Scientist: The surface this binder covers is mostly strands and loops, with a stretch of helix alongside, on a flagellar protein from Bacillaceae. The binder is a helical miniprotein of 65 residues.

The target sequence is: MNKLGFQANPAHVLSQPKLPLRQKPIIQQGFQHHFQAAVSPTEKLTISKHAQMRMNERNIQIAPQTWGKIEGKANEAKKMGVTESLIITDNAALIISTKNNKVITVMDRDEASSQIFTNINGTIILD

The starting binder is: SRAEAMRYLRKLRELAKKQPKLKGRAPLYSEAIEKLDKRPDNPETEKLARILALNMKAAVRRAEQ

The predicted pose of the binder on its target:
């Protein structure tokens, strides 16, 4: 279905619509275009195969909402000139290339406290 | 002591602000220091402070070279 419609509307809208146009129906789809333009873009991180293997080996699980926070902070750090960052969560520490938008590795917080990371130029405590 | 650790971290932040390569990152360091300052004085917080200090110090030293 084509998403060219207009909108206003988009979005926002919960409420039914809340929107003036009944129009509706817009057909909602043009609405999607407007909504998308209004949301600030956050670059997504990919997780390297090495990092995935380490998460599995260490039984480290990171909740979806925590991944959202990690991505947000990585993008903020990138805008400040960080190219590689250590990000520390409640149960993990991650090395992230903000230049390549990639999680390079993941480890326990205890493991992170005993290492020196010579290539990072940003350190973030998430919580 | 915790007060000494926090003073050291703030000193590192001020040194970072003097480095052109790091000046724009000062808000990031300020946020991390503030989060540590709000945490209870326990071994977990000491671990986080150590991680932050070691990595900030390394970044400042690289920028000075």

Colleague: Every structure and outcome here is computed, so binding is inferred and never measured. Each design is compared with the parent, meaning the best binder so far, and mutations are always in the binder.

Scientist: What happens with methionine in place of Leu28 and tryptophan in place of Lys35?

Colleague: Predicted affinity decreases sharply. In the parent's second helix, Leu28 rests against the target's Met80 and Ile124, while Lys35 hydrogen-bonds to the target backbone at Ile125 and Leu126. The mutant has no reliable placement, perhaps because a bulky indole cannot reproduce lysine's bonds.

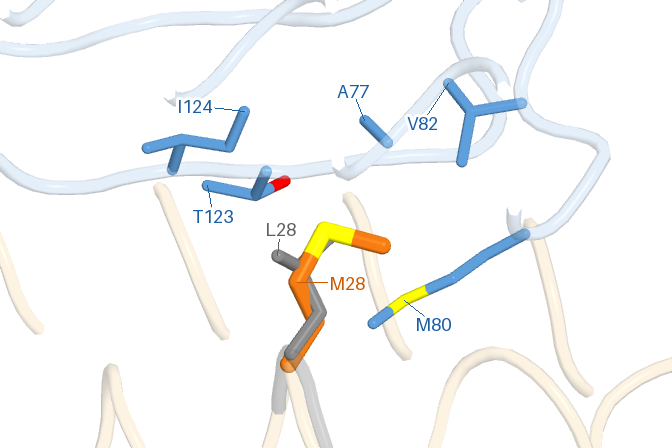
Methionine in place of Leu28 near target Met80 and Ile124, with the old side chain gray, the new one orange and target residues blue. Each close-up shows one of several predicted models, with close polar atoms joined by dashes; some don't hold up in repeat predictions, and the text doesn't count them.

Scientist: And phenylalanine in place of Leu28, with leucine in place of Lys35?

Colleague: That comes out far behind in the prediction, with no dependable binding geometry. Leucine's side chain cannot donate hydrogen bonds, and a rigid ring may crowd the target's Met80. Either could be responsible.

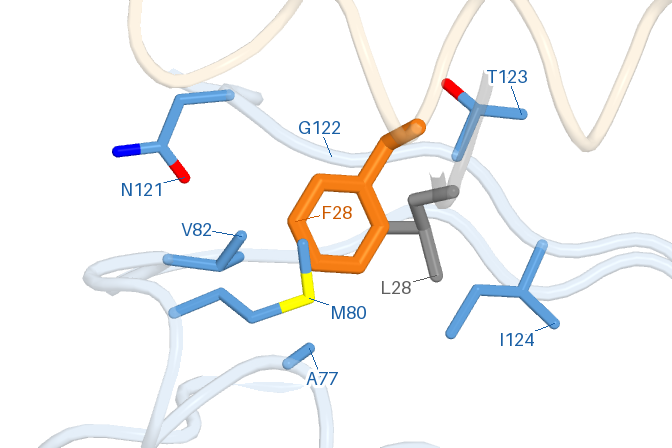
Phenylalanine in place of Leu28, near target Met80, Val82 and Ile124.

Scientist: What about isoleucine in place of Leu28 and asparagine in place of Ala58?

Colleague: The modelled interface improves, and this becomes the parent. Ile28 keeps the target's Met80 and trades Ile124 for Ala77, so its earlier branching may suit the target helix. Asn58 meets the target's Ile116, where alanine had no lasting contact. The binder's Pro27 also settles against Met80, and its Lys35 against Ile125. The credit cannot be divided between the mutations.

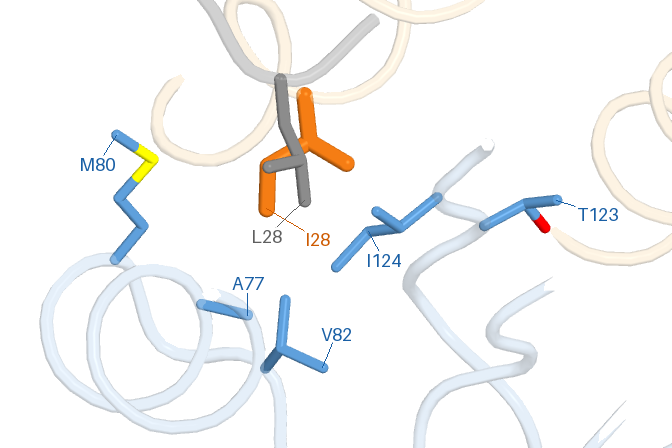
Isoleucine in place of Leu28, near target Ala77, Met80 and Ile124.

Scientist: How does isoleucine in place of Lys35 fare, alongside glutamine in place of Glu44?

Colleague: It is a large predicted loss, and the docking becomes uncertain. Isoleucine removes the amine that bonds to the target backbone, while glutamine neutralizes the partner in a salt bridge with the target's Arg109. Both polar links plausibly help position the binder.

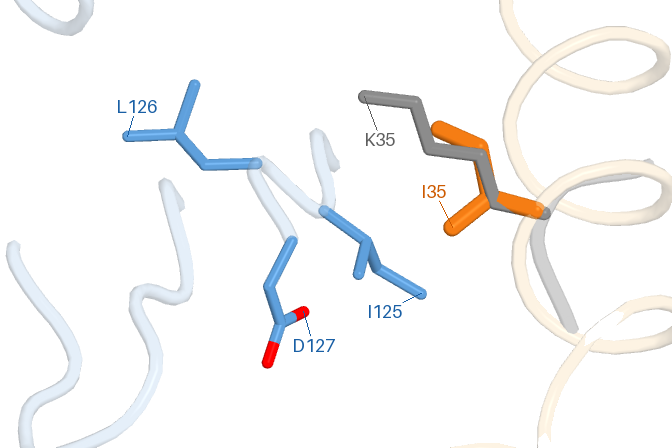
Isoleucine in place of Lys35, overlaid on the parent's pose beside target Ile125, Leu126 and Asp127.

Scientist: Suppose we have glutamate in place of Lys35 and valine in place of Asn55.

Colleague: Predicted affinity decreases greatly, and no convincing complex forms. Asn55, in the third helix, bonds to the backbone of the target's Phe117 and lies against Ile120. Valine cannot make that bond, and glutamate would probably face backbone carbonyl oxygens with no hydrogen to offer.

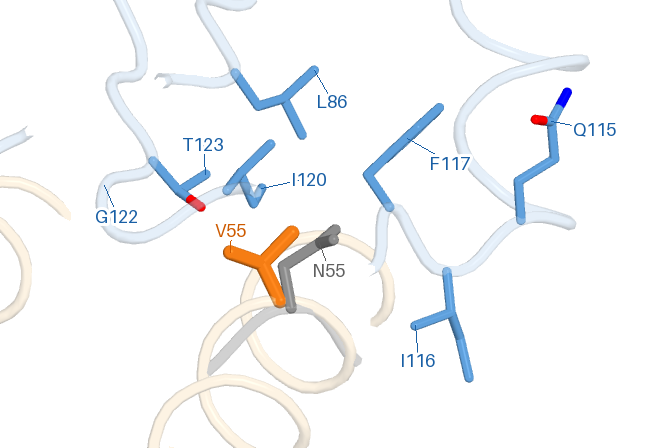
Valine in place of Asn55, overlaid on the parent's pose near target Phe117 and Ile120.

Scientist: What comes of arginine in place of Asn55, leucine in place of Ala59 and glutamine in place of Arg62?

Colleague: The modelled interface deteriorates severely, leaving the binder's position unresolved. Arg62 bonds to the target backbone at Thr118 and Ile120, which the shorter glutamine may not reach. Ala59 has no regular partner, but extra bulk there and at 55 could crowd the same target loop.

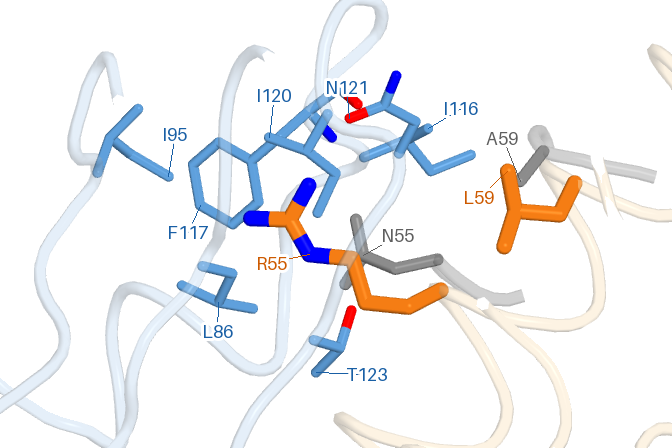
Arginine in place of Asn55 and leucine in place of Ala59, overlaid on the parent's pose near target Phe117, Ile120 and Asn121.

Scientist: And glutamate in place of both Lys35 and Asn58?

Colleague: This falls far behind in the prediction, without a trustworthy placement. It removes lysine's backbone bonding and puts a charge where Asn58 touches the target's nonpolar Ile116, and both could be costly.

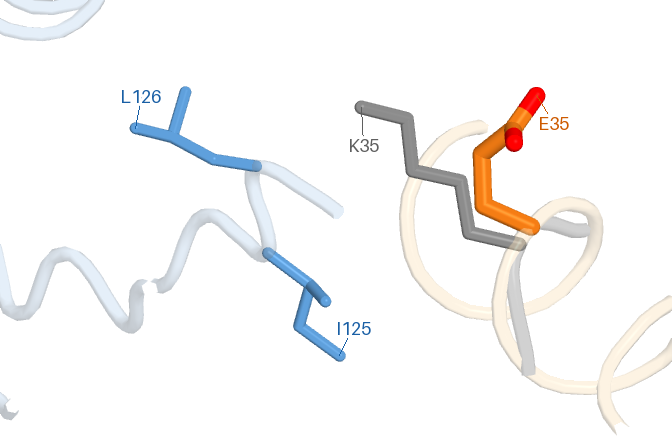
Glutamate in place of Lys35, overlaid on the parent's pose beside target Ile125 and Leu126.

Scientist: What about glutamate in place of Arg25, with asparagine in place of Glu31?

Colleague: A heavy predicted loss follows, with no clear bound arrangement. Arg25 lies along the target's Gly81, Val82 and Asn121, bonding to the backbone of Gly81 and Asn121. Glu31 pairs with the target's Lys73, though it also sits near the like-charged Glu76. The replacements presumably sacrifice both the backbone bonds and the salt bridge.

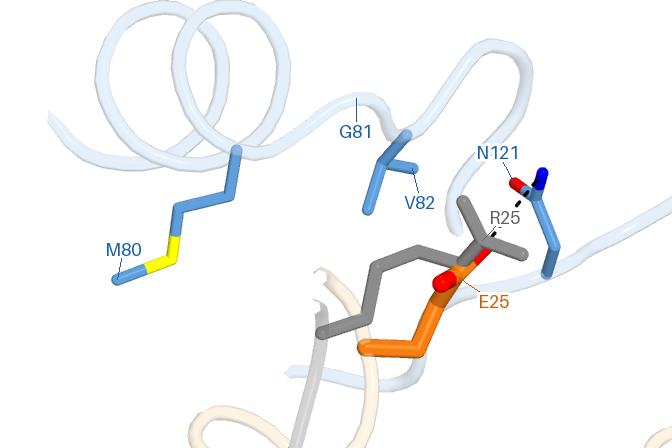
Glutamate in place of Arg25, near target Gly81, Val82 and Asn121.

Scientist: Take glutamate in place of Arg25, aspartate in place of Leu52 and leucine in place of Asn58.

Colleague: Predicted affinity decreases steeply, and the binder finds no definite seat. Besides losing arginine's bonds, it puts a carboxylate where Leu52 covers the target's Thr123, and burying a charge is usually expensive. Leucine's own effect beside the target's Ile116 cannot be separated out.

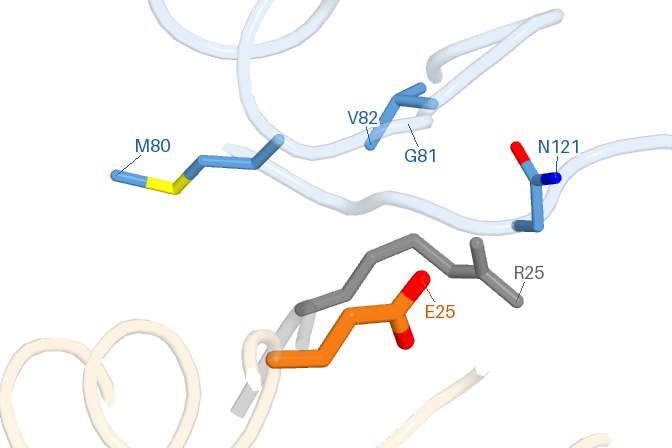
Glutamate in place of Arg25, overlaid on the parent's pose near target Gly81 and Asn121.

Scientist: How about phenylalanine in place of Tyr29 and glutamate in place of Lys35?

Colleague: The design lands far behind in the prediction, with its docking in doubt. Tyr29 only grazes target residues Asn121 to Thr123, so I suspect the charge reversal more than the missing hydroxyl. Still, none of these designs changes Lys35 alone.

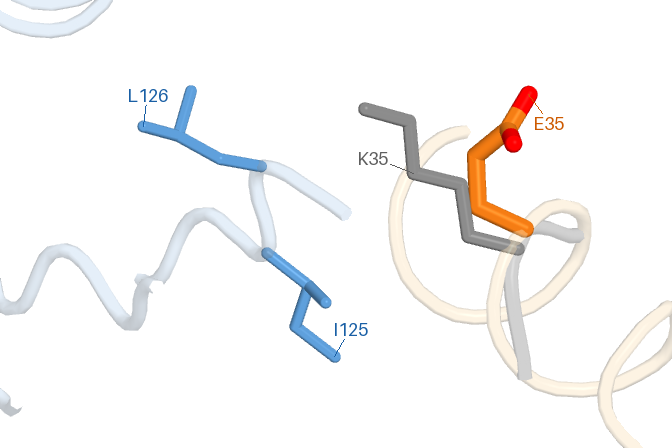
Glutamate in place of Lys35, superimposed on the parent's pose by target Ile125 and Leu126.

Scientist: What follows from alanine in place of Gly24 and arginine in place of Glu44?

Colleague: The modelled interface deteriorates badly, and no reliable complex emerges. Gly24 just brushes the target's Met80, where a methyl group might be awkward. Arginine at 44 would likely turn attraction to the target's Arg109 into repulsion.

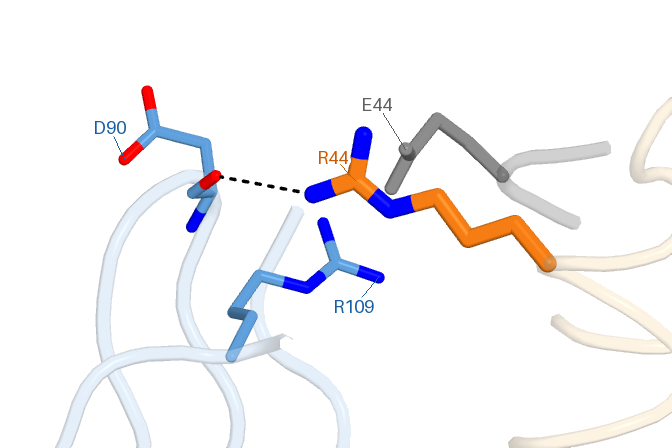
Arginine in place of Glu44, near target Asp90 and Arg109.

Scientist: And leucine in place of Ile51, with lysine in place of Leu54?

Colleague: That gives a large predicted gain and becomes the parent. Position 51 keeps the target's Ala112 but exchanges Ile88 and Ser113 for Leu86 and Phe117, a more hydrophobic set. Position 54 swaps contact with the target's Ile116 for a hydrogen bond to the Gln115 backbone. Better nonpolar fit and a new polar anchor could both contribute. The binder's Tyr29 also meets Gly122 and its Asn55 bonds to Thr123, while its Arg25 loses the Gly81 bond, Lys47 leaves Ser113 and Leu48 leaves Ile88.

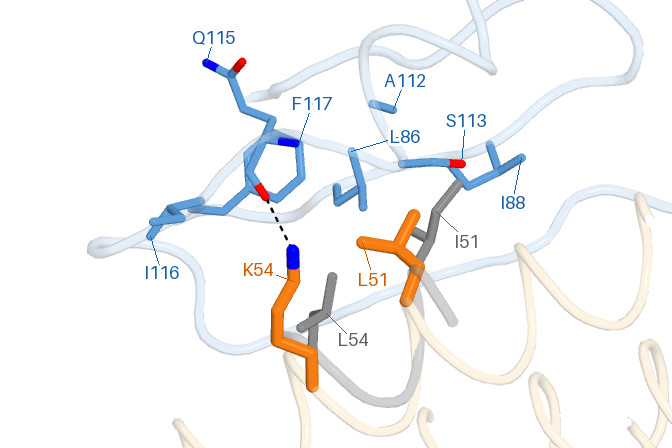
Leucine in place of Ile51 and lysine in place of Leu54, near target Leu86, Ala112, Gln115 and Phe117.

Scientist: What about phenylalanine in place of Leu48 and asparagine in place of Arg62?

Colleague: Predicted affinity decreases. Leu48 touches the target's Arg109, and the ring adds Ile88, Asn91, Ala92 and Ala112. However, Asn62 keeps the backbone bond to Thr118 without the one to Ile120, and the binder's Arg25 regains its Gly81 bond but loses its Asn121 bond and Val82 contact. Broader packing apparently fails to offset such losses.

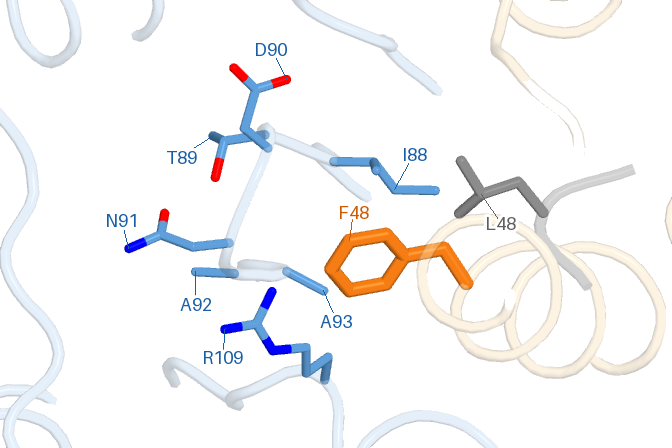
Phenylalanine in place of Leu48, near target Ile88, Asn91, Ala92 and Arg109.

Scientist: Suppose there is glutamate in place of both Ala32 and Lys47.

Colleague: The predicted loss is large, with no settled binding mode. Little Ala32 sits against the target's Ile125, probably a poor spot for a larger, charged group. Lys47 forms a salt bridge with the target's Asp110, which glutamate would be expected to repel.

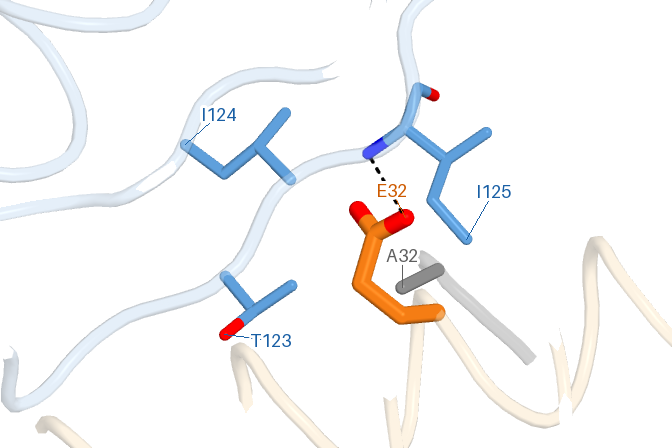
Glutamate in place of Ala32, near target Thr123, Ile124 and Ile125.

Scientist: How do lysine in place of Glu31 and methionine in place of Leu48 fare?

Colleague: They come out far behind in the prediction. Lys31 gives up the salbridge to the target's Lys73 and finds no stable partner. Met48 keeps the target's Arg109 and adds Ile88 and Ile125, while the binder's Asn55 loses its packing against Ile120. The lost charge pair may outweigh the added packing, or position 48 may simply prefer leucine.

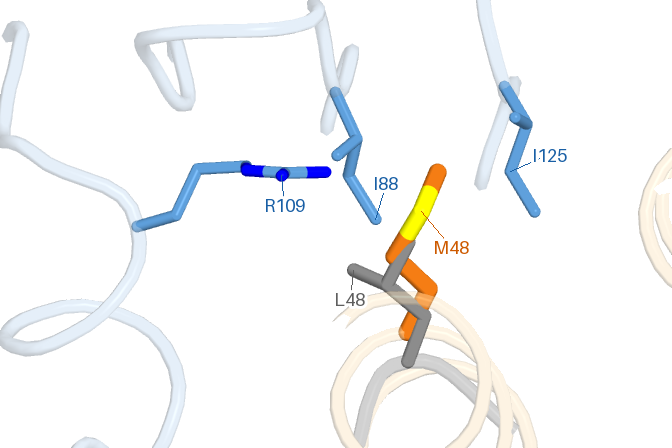
Methionine in place of Leu48, near target Ile88, Arg109 and Ile125.

Scientist: What happens with tyrosine in place of Ala49, alanine in place of Asn58 and asparagine in place of Ala59?

Colleague: Predicted affinity increases, and all three carry forward. None of these positions holds a persistent contact in the parent. Now Tyr49 still has none, Ala58 skims the target's Ile116, and Asn59 skims Ile120, Asn121 and Gly122, so their contacts don't explain the gain. The effect may be indirect: the binder's Tyr29 meets Thr123 and its Arg39 bonds to the Thr89 backbone. Its Arg25 recovers the Gly81 bond, while losing the Asn121 bond and packing against Gly81 and Val82.

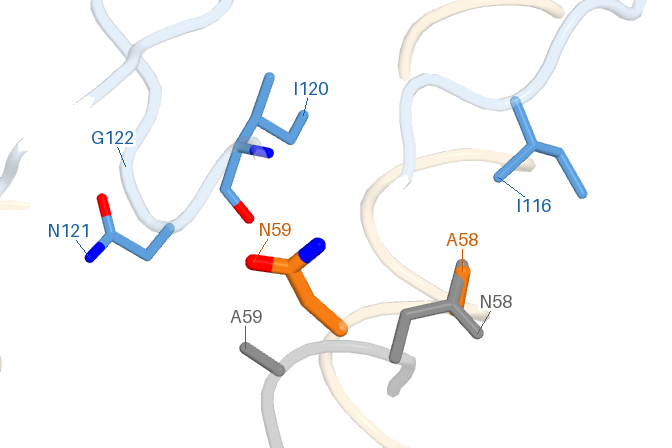
Asparagine in place of Ala59 and alanine in place of Asn58, near target Ile116, Ile120, Asn121 and Gly122.

Scientist: And isoleucine in place of Tyr29, arginine in place of Glu31 and asparagine in place of Glu44?

Colleague: The modelled interface deteriorates drastically, leaving no credible placement. Arginine would face the target's positive Lys73, and isoleucine may not reach Thr123 as tyrosine does. Glu44 has only a glancing contact with the target's Arg109 in this parent, so its replacement may matter less.

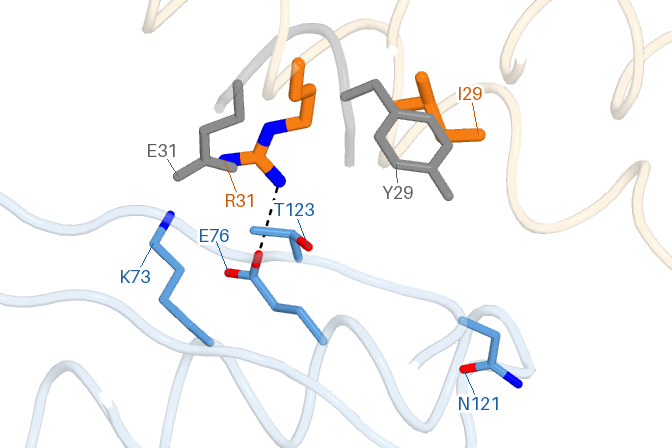
Arginine in place of Glu31 and isoleucine in place of Tyr29, overlaid on the parent's pose near target Lys73, Glu76 and Thr123.

Scientist: Which design is best overall?

Colleague: The one carrying Ile28, Tyr49, Leu51, Lys54 and Asn59, with position 58 back to alanine. It comes out far ahead of the start in the prediction, with a confidently modelled interface.

Its sequence is: SRAEAMRYLRKLRELAKKQPKLKGRAPIYSEAIEKLDKRPDNPETEKLYRLLAKNMKANVRRAEQ

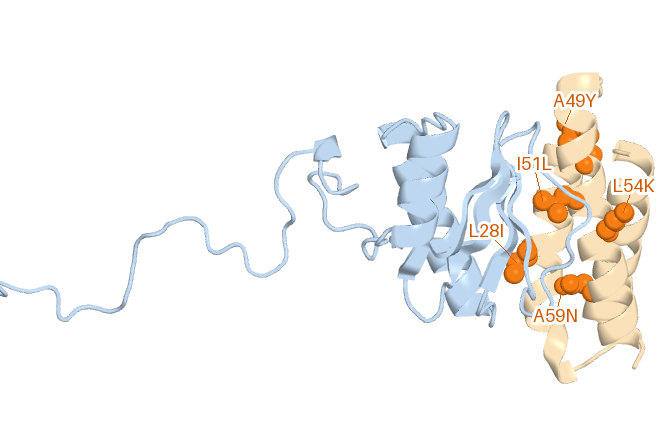
The whole final complex, with the target pale blue, the binder pale orange and side chains that differ from the start as orange spheres.

Scientist: So what does this target want from a binder?

Colleague: The predictions favor nonpolar packing supported by hydrogen bonds to the target backbone. In the final model, binder Pro27 and Ile28 cover target Met80, and binder Ala32 and Leu36 meet Ile125. Leucines at 48, 51 and 52 lie against the target's Ala92, Met107 and Ile88, respectively.

They also favor hydrogen-bond donors at binder Arg25, Arg39, Asn55 and Arg62, and complementary charges: binder Glu31 by target Lys73, Lys35 now paired with Asp127, and Lys47 by Asp110. The largest predicted gain comes from Leu51 together with Lys54, which ends up against the target's Ser114.

They disfavor replacing Lys35, reversing those charges, shortening Arg25 or Arg62, and putting acids at packed positions 32 and 52. Extra contact at 48 is no guarantee of a gain. Because the mutations come in groups, each single-position preference remains an inference.